# Reshaping a nanobody against a zinc uptake regulator

The target, a Fur-family zinc uptake regulator from Propionispora vibrioides: MNEIIAFLRKKDYRITVQRKAILESLVTCGQFFSAQQVFDNVKRTYQDISFDTIYRNLNLFSAFGLLQQIHLPKGDGSVFEITEEPHPHLICLRCGKIQCVDNTLVDLTVINEALWPGFTICRYSLEFYGYCSECRDAQRLSEERKETNVCI

The starting binder, a 123-residue nanobody: QVQLQESGGGLVQAGGSLRVSCAASGRTRGRYIMAWFRQAPGKEREFLAAMFLDILAKYGDSVRGRFTISRDYAKNSVDLQLDGLRPEDTAVYYCAAGPSFGGLLNPENVKYWGQGTQVTVSS

Co-folded model of the target and the binder:
Amino acid sequence: MNEIIAFLRKKDYRITVQRKAILESLVTCGQFFSAQQVFDNVKRTYQDISFDTIYRNLNLFSAFGLLQQIHLPKGDGSVFEITEEPHPHLICLRCGKIQCVDNTLVDLTVINEALWPGFTICRYSLEFYGYCSECRDAQRLSEERKETNVCI
Amino acid sequence: QVQLQESGGGLVQAGGSLRVSCAASGRTRGRYIMAWFRQAPGKEREFLAAMFLDILAKYGDSVRGRFTISRDYAKNSVDLQLDGLRPEDTAVYYCAAGPSFGGLLNPENVKYWGQGTQVTVSS
Repeated sequence: MNEIIAFLRKKDYRITVQRKAILESLVTCGQFFSAQQVFDNVKRTYQDISFDTIYRNLNLFSAFGLLQQIHLPKGDGSVFEITEEPHPHLICLRCGKIQCVDNTLVDLTVINEALWPGFTICRYSLEFYGYCSECRDAQRLSEERKETNVCI
Repeated sequence: QVQLQESGGGLVQAGGSLRVSCAASGRTRGRYIMAWFRQAPGKEREFLAAMFLDILAKYGDSVRGRFTISRDYAKNSVDLQLDGLRPEDTAVYYCAAGPSFGGLLNPENVKYWGQGTQVTVSS
């Protein structure tokens, strides 16, 4: 918090009671959470808070690199994860299970260094969509006589 | 290639206190989020606490109110203050690191484990 507070003060942002409440609510949301979940939690204490205020603060925290936004398939919107370092995710198209991928599998120094000299990369989002082992196995059992297409 | 080193374990009488510390070293692209677990003989590893920066902390139910996690930026360490210790708190205490604050509740999401430090609470 002191590093976040110092950074926000340098950017002329106030640490309001509302912003502090939003930060504290993130502890109760689990690993992956939506803006709606944060809104519902904070609204119990701050009934006049708007969803837009929640969303703007989550975007601010994402811009600082404190949250990673994860884009869900099929227009289901996004969830967020508290992390200091962005990393890829696997998302099951059937059950929605989200798994973290170690970012050592992605060499960002190659991307930053060589390919776009006129562009500064601040953050990325990389999602892989497929089927977890449970959903893949359940599909094979229900379709016992059908060939299953191999994803990529 | 992150190495985690615990210190501060030992023997203490029931009702006493200890402070365990975890320092992270090695190459990393950024900072992993650090947490504490423990494992008593014959039991599964149990989540105790995780710390995001110096202000967001999450605690396991069994230790809430007695244990306090904190970050020491000067030492680049995450410490766990163990107060009101009971014989049931006897365990190996492990430092853990991983990419996700909420994910560290599950030991399977831990990327790096420390070697552990023994805490023994006598009656």

The site combined helical residues such as target I4 and V27 with a strand and loop running from E81 to H87. At the start, binder F52 and F101 rested on target I82, L53 touched target I4, and S100 hydrogen-bonded to target Q31 and E81. All structures and binding outcomes here were computed, and none was measured. Numbering is sequential along each chain, with no antibody scheme applied.

Round 1. Engineered into the starting design, R31K/F52L was predicted to loosen binding sharply. No reliable pose emerged. Binder R31 in CDR1 had only grazed the target, whereas F52 in CDR2 had lain against target L66, I82 and E84, making the lost ring the likelier culprit.

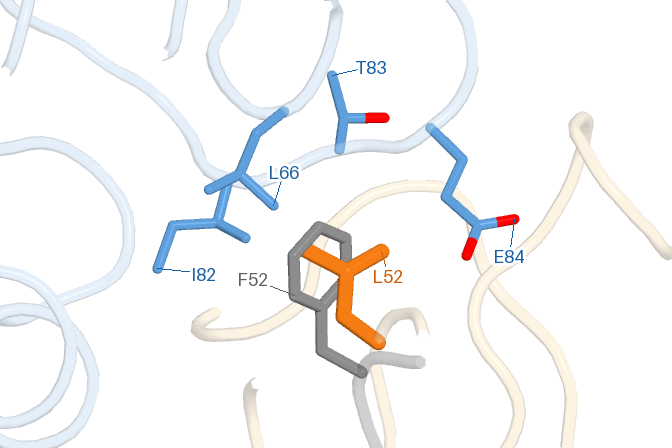
F52L beside target L66, I82 and E84, with the old side chain gray, the new one orange and target residues blue. Dashes in these pictures mark polar contacts in a single prediction; a bond that most other predictions lack is treated as absent in the text.

Round 2. Introducing G30N/R31N/Y32R greatly increased predicted affinity, and this became the working design. These CDR1 positions had hardly reached the target. Now binder N31, R32 and I33 made backbone hydrogen bonds to target E84, and R32 also bonded to the backbone of target G65. This anchoring apparently outweighed a lost salt bridge between framework R71 and target E84.

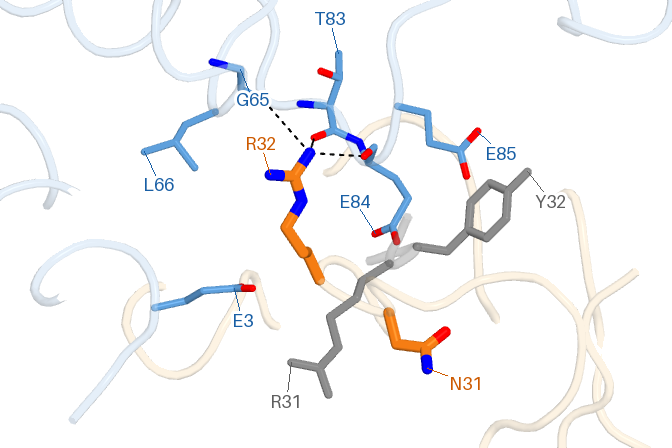
Y32R and R31N near target G65, E84 and E85.

Round 3. If I33V/K58Y/G103S were made, binding would probably be badly compromised. The model found no convincing placement. Binder I33 had covered target I82, T83 and E84, and K58 had bonded to the backbone of target V27 and C29. Valine offers less bulk and tyrosine no positive charge, so either could have mattered.

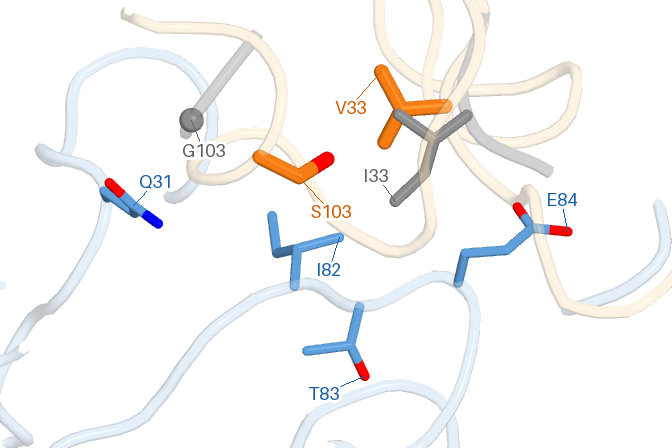
I33V and G103S with target Q31, I82 and E84.

Round 4. For predicted binding, N30G/R32I/L56I was very harmful. Binder I56 gained contact with target L23, E24 and V27, but the pose shifted and positions 31 to 33 lost their hydrogen bonds to target E84. The added helix contact seemed poor compensation.

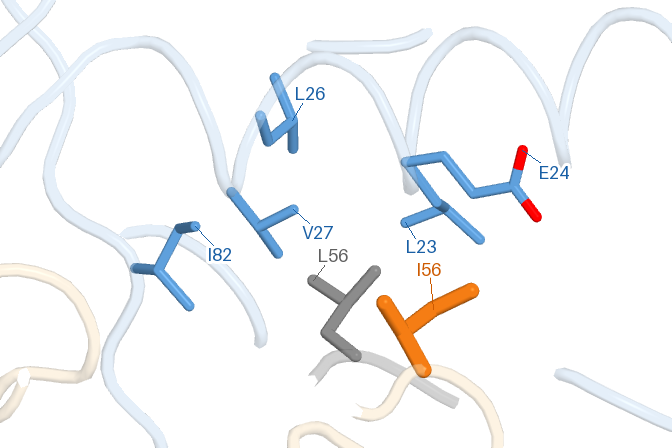
L56I beside target L23, E24 and V27.

Round 5. N30G/I33A/L56F, compared with the working design, was predicted to reduce affinity. Binder F56 spread across a hydrophobic patch including target L23, V27 and I82. However, A33 kept only its backbone bond to target E84, and the lost isoleucine packing may have cost more than the ring added.

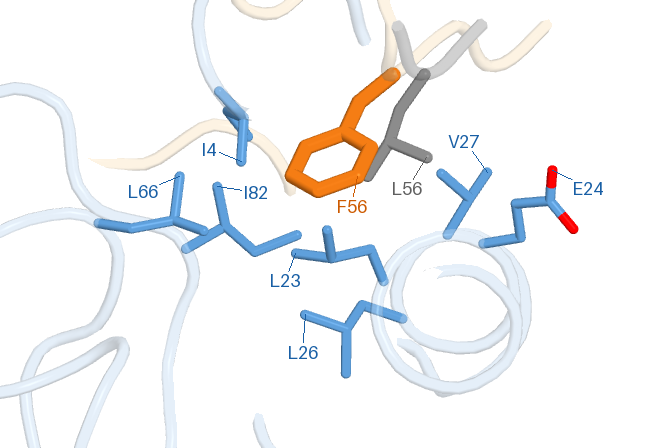
L56F among target L23, L26, V27, L66 and I82.

Round 6. Engineered into the working design, N30I/F101M/G103N loosened modelled binding severely, leaving no dependable pose. Binder F101 in CDR3 had both leaned on target I82 and paired with its backbone. A flexible methionine might support that pairing less well, though the other replacements could also be responsible.

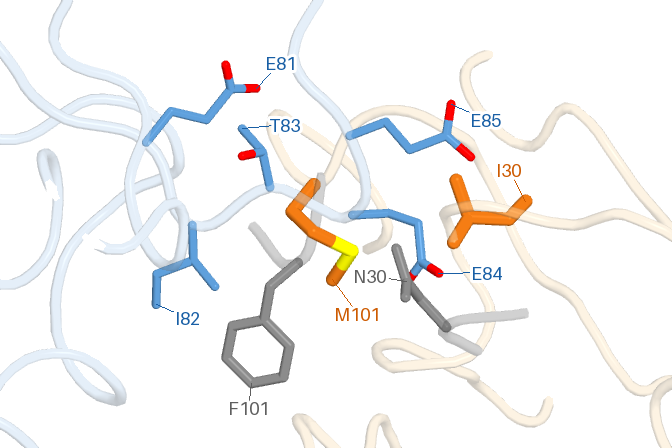
F101M and N30I near target I82, E84 and E85.

Round 7. Introducing F101Y/G102E/G103S greatly decreased predicted affinity, and the complex could not be modelled with confidence. Both binder glycines had only brushed target Q31. Glycine permits unusual backbone angles, so they may have shaped the turn presenting F101.

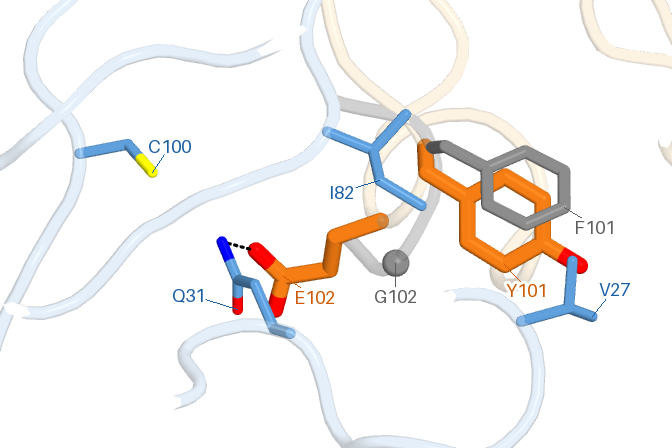
F101Y and G102E near target V27, Q31 and I82.

Round 8. With L53I/G103L, binding would probably be much weaker. No clear binding mode appeared. Binder L53 had nestled against target E3 and I4, where isoleucine's earlier branch might fit differently, while leucine at 103 may have strained CDR3.

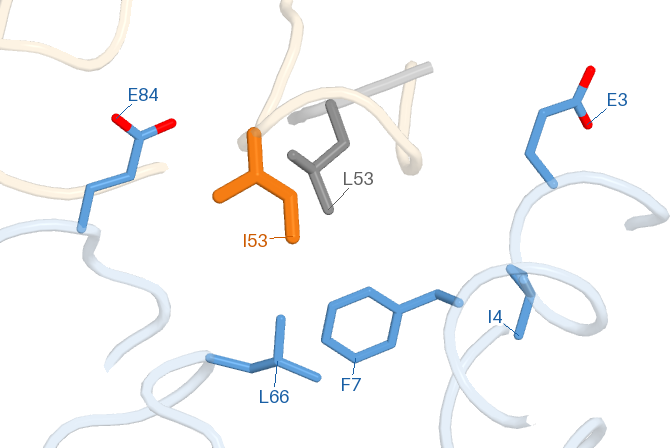
L53I beside target E3 and I4.

Round 9. For computed binding, G98N/P99S was highly damaging, and the pose became uncertain. Binder P99 had paired backbone to backbone with target E84 and rested on target H87. Changing a glycine and a proline together could have disturbed the loop's shape.

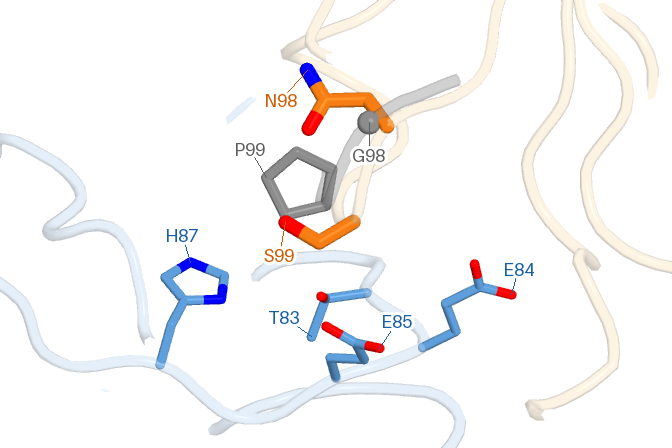
P99S and G98N near target E84 and H87.

Round 10. F52L/L53Q, compared with the working design, was predicted to reduce affinity steeply. Binder L52 still reached target I82, but Q53 left target E3 and I4 for E84. In the shifted pose, binder N31 and R32 lost their bonds to target E84, suggesting that the original CDR2 pair helped position CDR1.

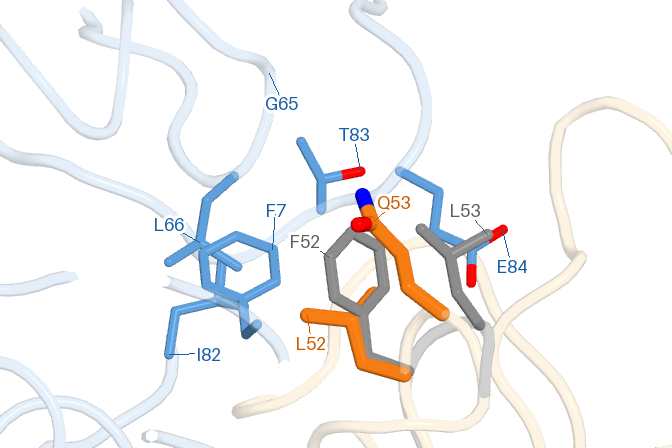
L53Q and F52L near target L66, I82 and E84.

Round 11. Once engineered in, R32Y/F52D/I55W loosened predicted binding drastically, with no trustworthy pose. It removed the arginine that reached target G65, put a charge where binder F52 had met hydrophobic target I82, and added bulk beside target I4. Any of these could have contributed.

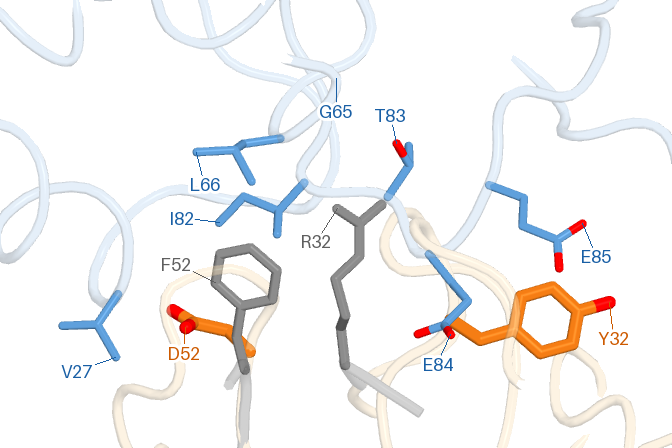
R32Y and F52D near target G65, I82 and E84.

Round 12. Introducing R32N/P99N left predicted affinity about unchanged, and the working design stayed as it was. Both binder asparagines kept the backbone bonds to target E84. Contacts with target G65 and H87 faded, while binder K111 gained a salt bridge to target E85. The backbone bonds thus seemed more important than either original side chain.

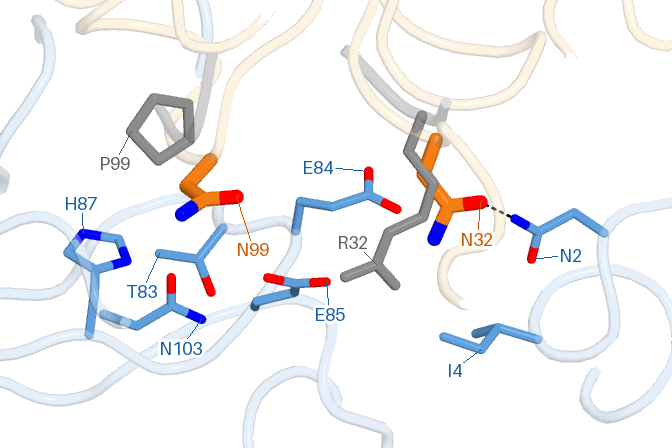
P99N and R32N near target E84, E85 and H87.

Round 13. If I33V/L56M were made, binding would probably suffer greatly. Binder M56 reached target V27, and V33 held on to target E84 but no longer covered I82 and T83. That gap may have mattered, though the contacts hardly explain so large a drop.

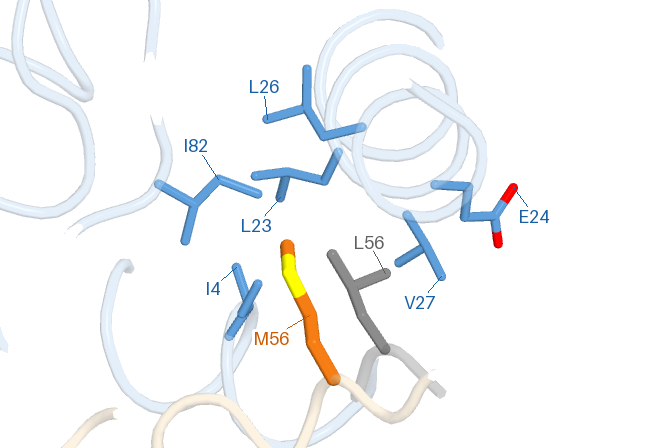
L56M beside target L23, V27 and I82.

Round 14. For predicted binding, I33V/F52Y/F101V was very harmful, yielding no settled pose. All three original binder side chains had pressed on target I82. Shrinking two and adding a hydroxyl to the third plausibly disrupted that cluster.

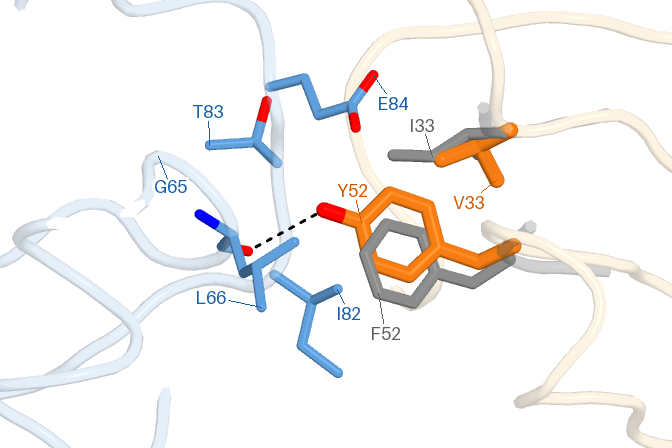
F52Y and I33V near target L66, I82 and T83.

Round 15. N31R/I55T, compared with the working design, was predicted to enhance affinity, and it was carried forward. The restored binder R31 traded a backbone bond for packing on target E84 and a salt bridge to E85. Binder T55 exchanged contact with target I4 for a hydrogen bond to the M1 backbone, and neighboring D54 gained one to the target E3 backbone. Both changes made chemical sense, but neither was tested alone.

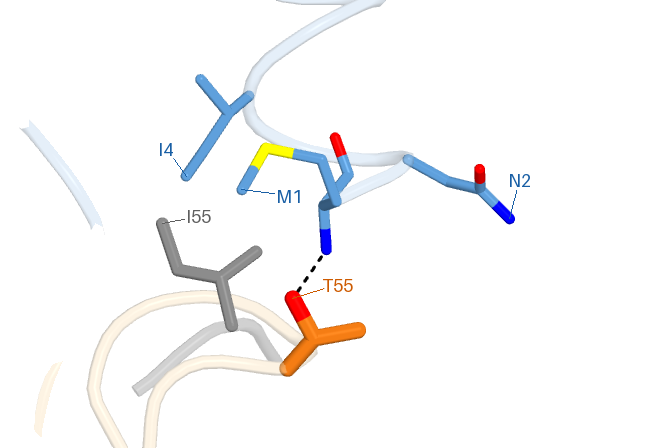
I55T beside target M1, N2 and I4.

Round 16. Engineered into the new working design, I33A/L56F/F101L was predicted to loosen binding sharply. No credible pose remained. Binder I33 and F101 had both covered target I82, and L56 had sat on target L23 and E24. The other two replacements had retained a pose in round 5, hinting at F101L, though the background differed.

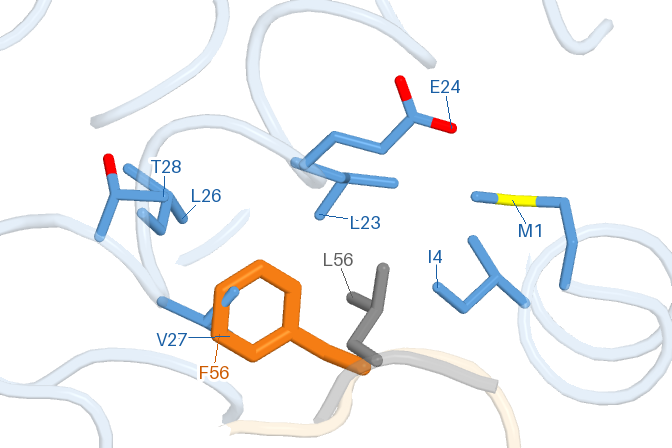
L56F near target L23, E24 and V27.

Round 17. Introducing R31K/D54N/F101Y greatly decreased predicted affinity. Binder K31 and Y101 kept their predecessors' contacts. D54, however, had bonded to the backbone of target M1, N2 and E3, whereas N54 bonded only to E3. A carboxylate probably suited the exposed backbone NH groups there better than a neutral amide.

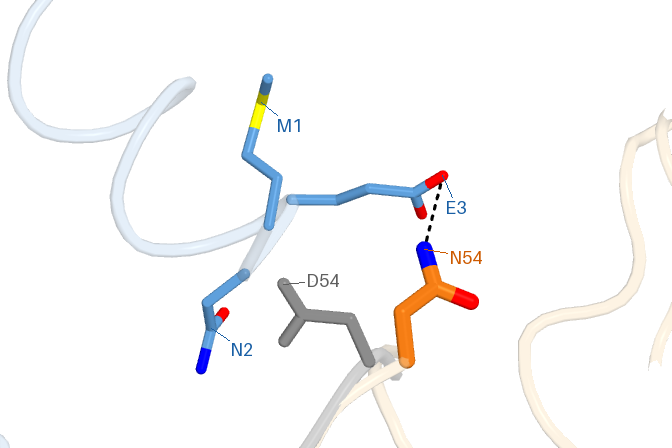
D54N beside target M1, N2 and E3.

The best design came from round 15. It differed from the start by G30N/Y32R/I55T and was predicted to bind far better, with a confidently modelled interface.

Its sequence: QVQLQESGGGLVQAGGSLRVSCAASGRTRNRRIMAWFRQAPGKEREFLAAMFLDTLAKYGDSVRGRFTISRDYAKNSVDLQLDGLRPEDTAVYYCAAGPSFGGLLNPENVKYWGQGTQVTVSS

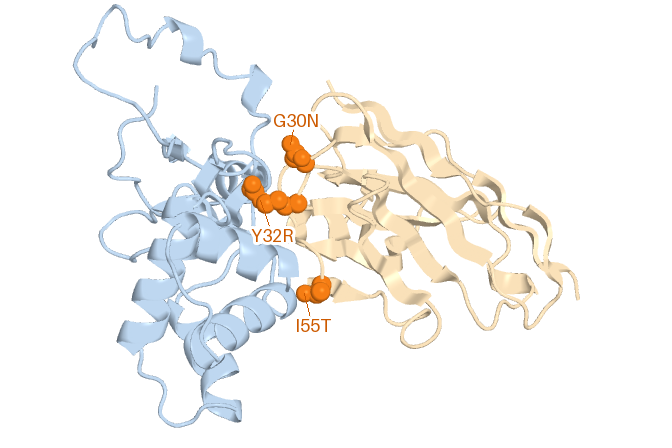
The final complex, with the target pale blue, the binder pale orange and side chains that differ from the start as orange spheres.

The predictions favored a hydrophobic cluster around target I82, built from binder I33, F52 and F101, with L53 against target I4. They also favored backbone hydrogen bonds to target E84 from binder positions 32, 33 and 99, where asparagines at 32 and 99 were tolerated together. Around that core, the preferred design placed positive R31 and K111 by the acidic target loop, S100 by target Q31 and E81, and acidic D54 and small, polar T55 at the target's N-terminus.

The predictions argued against shrinking the I82 cluster or making it polar, replacing the CDR3 glycines, and chasing extra helix contact at binder position 56. Because replacements always came in groups, these were recurring patterns rather than verdicts on single residues.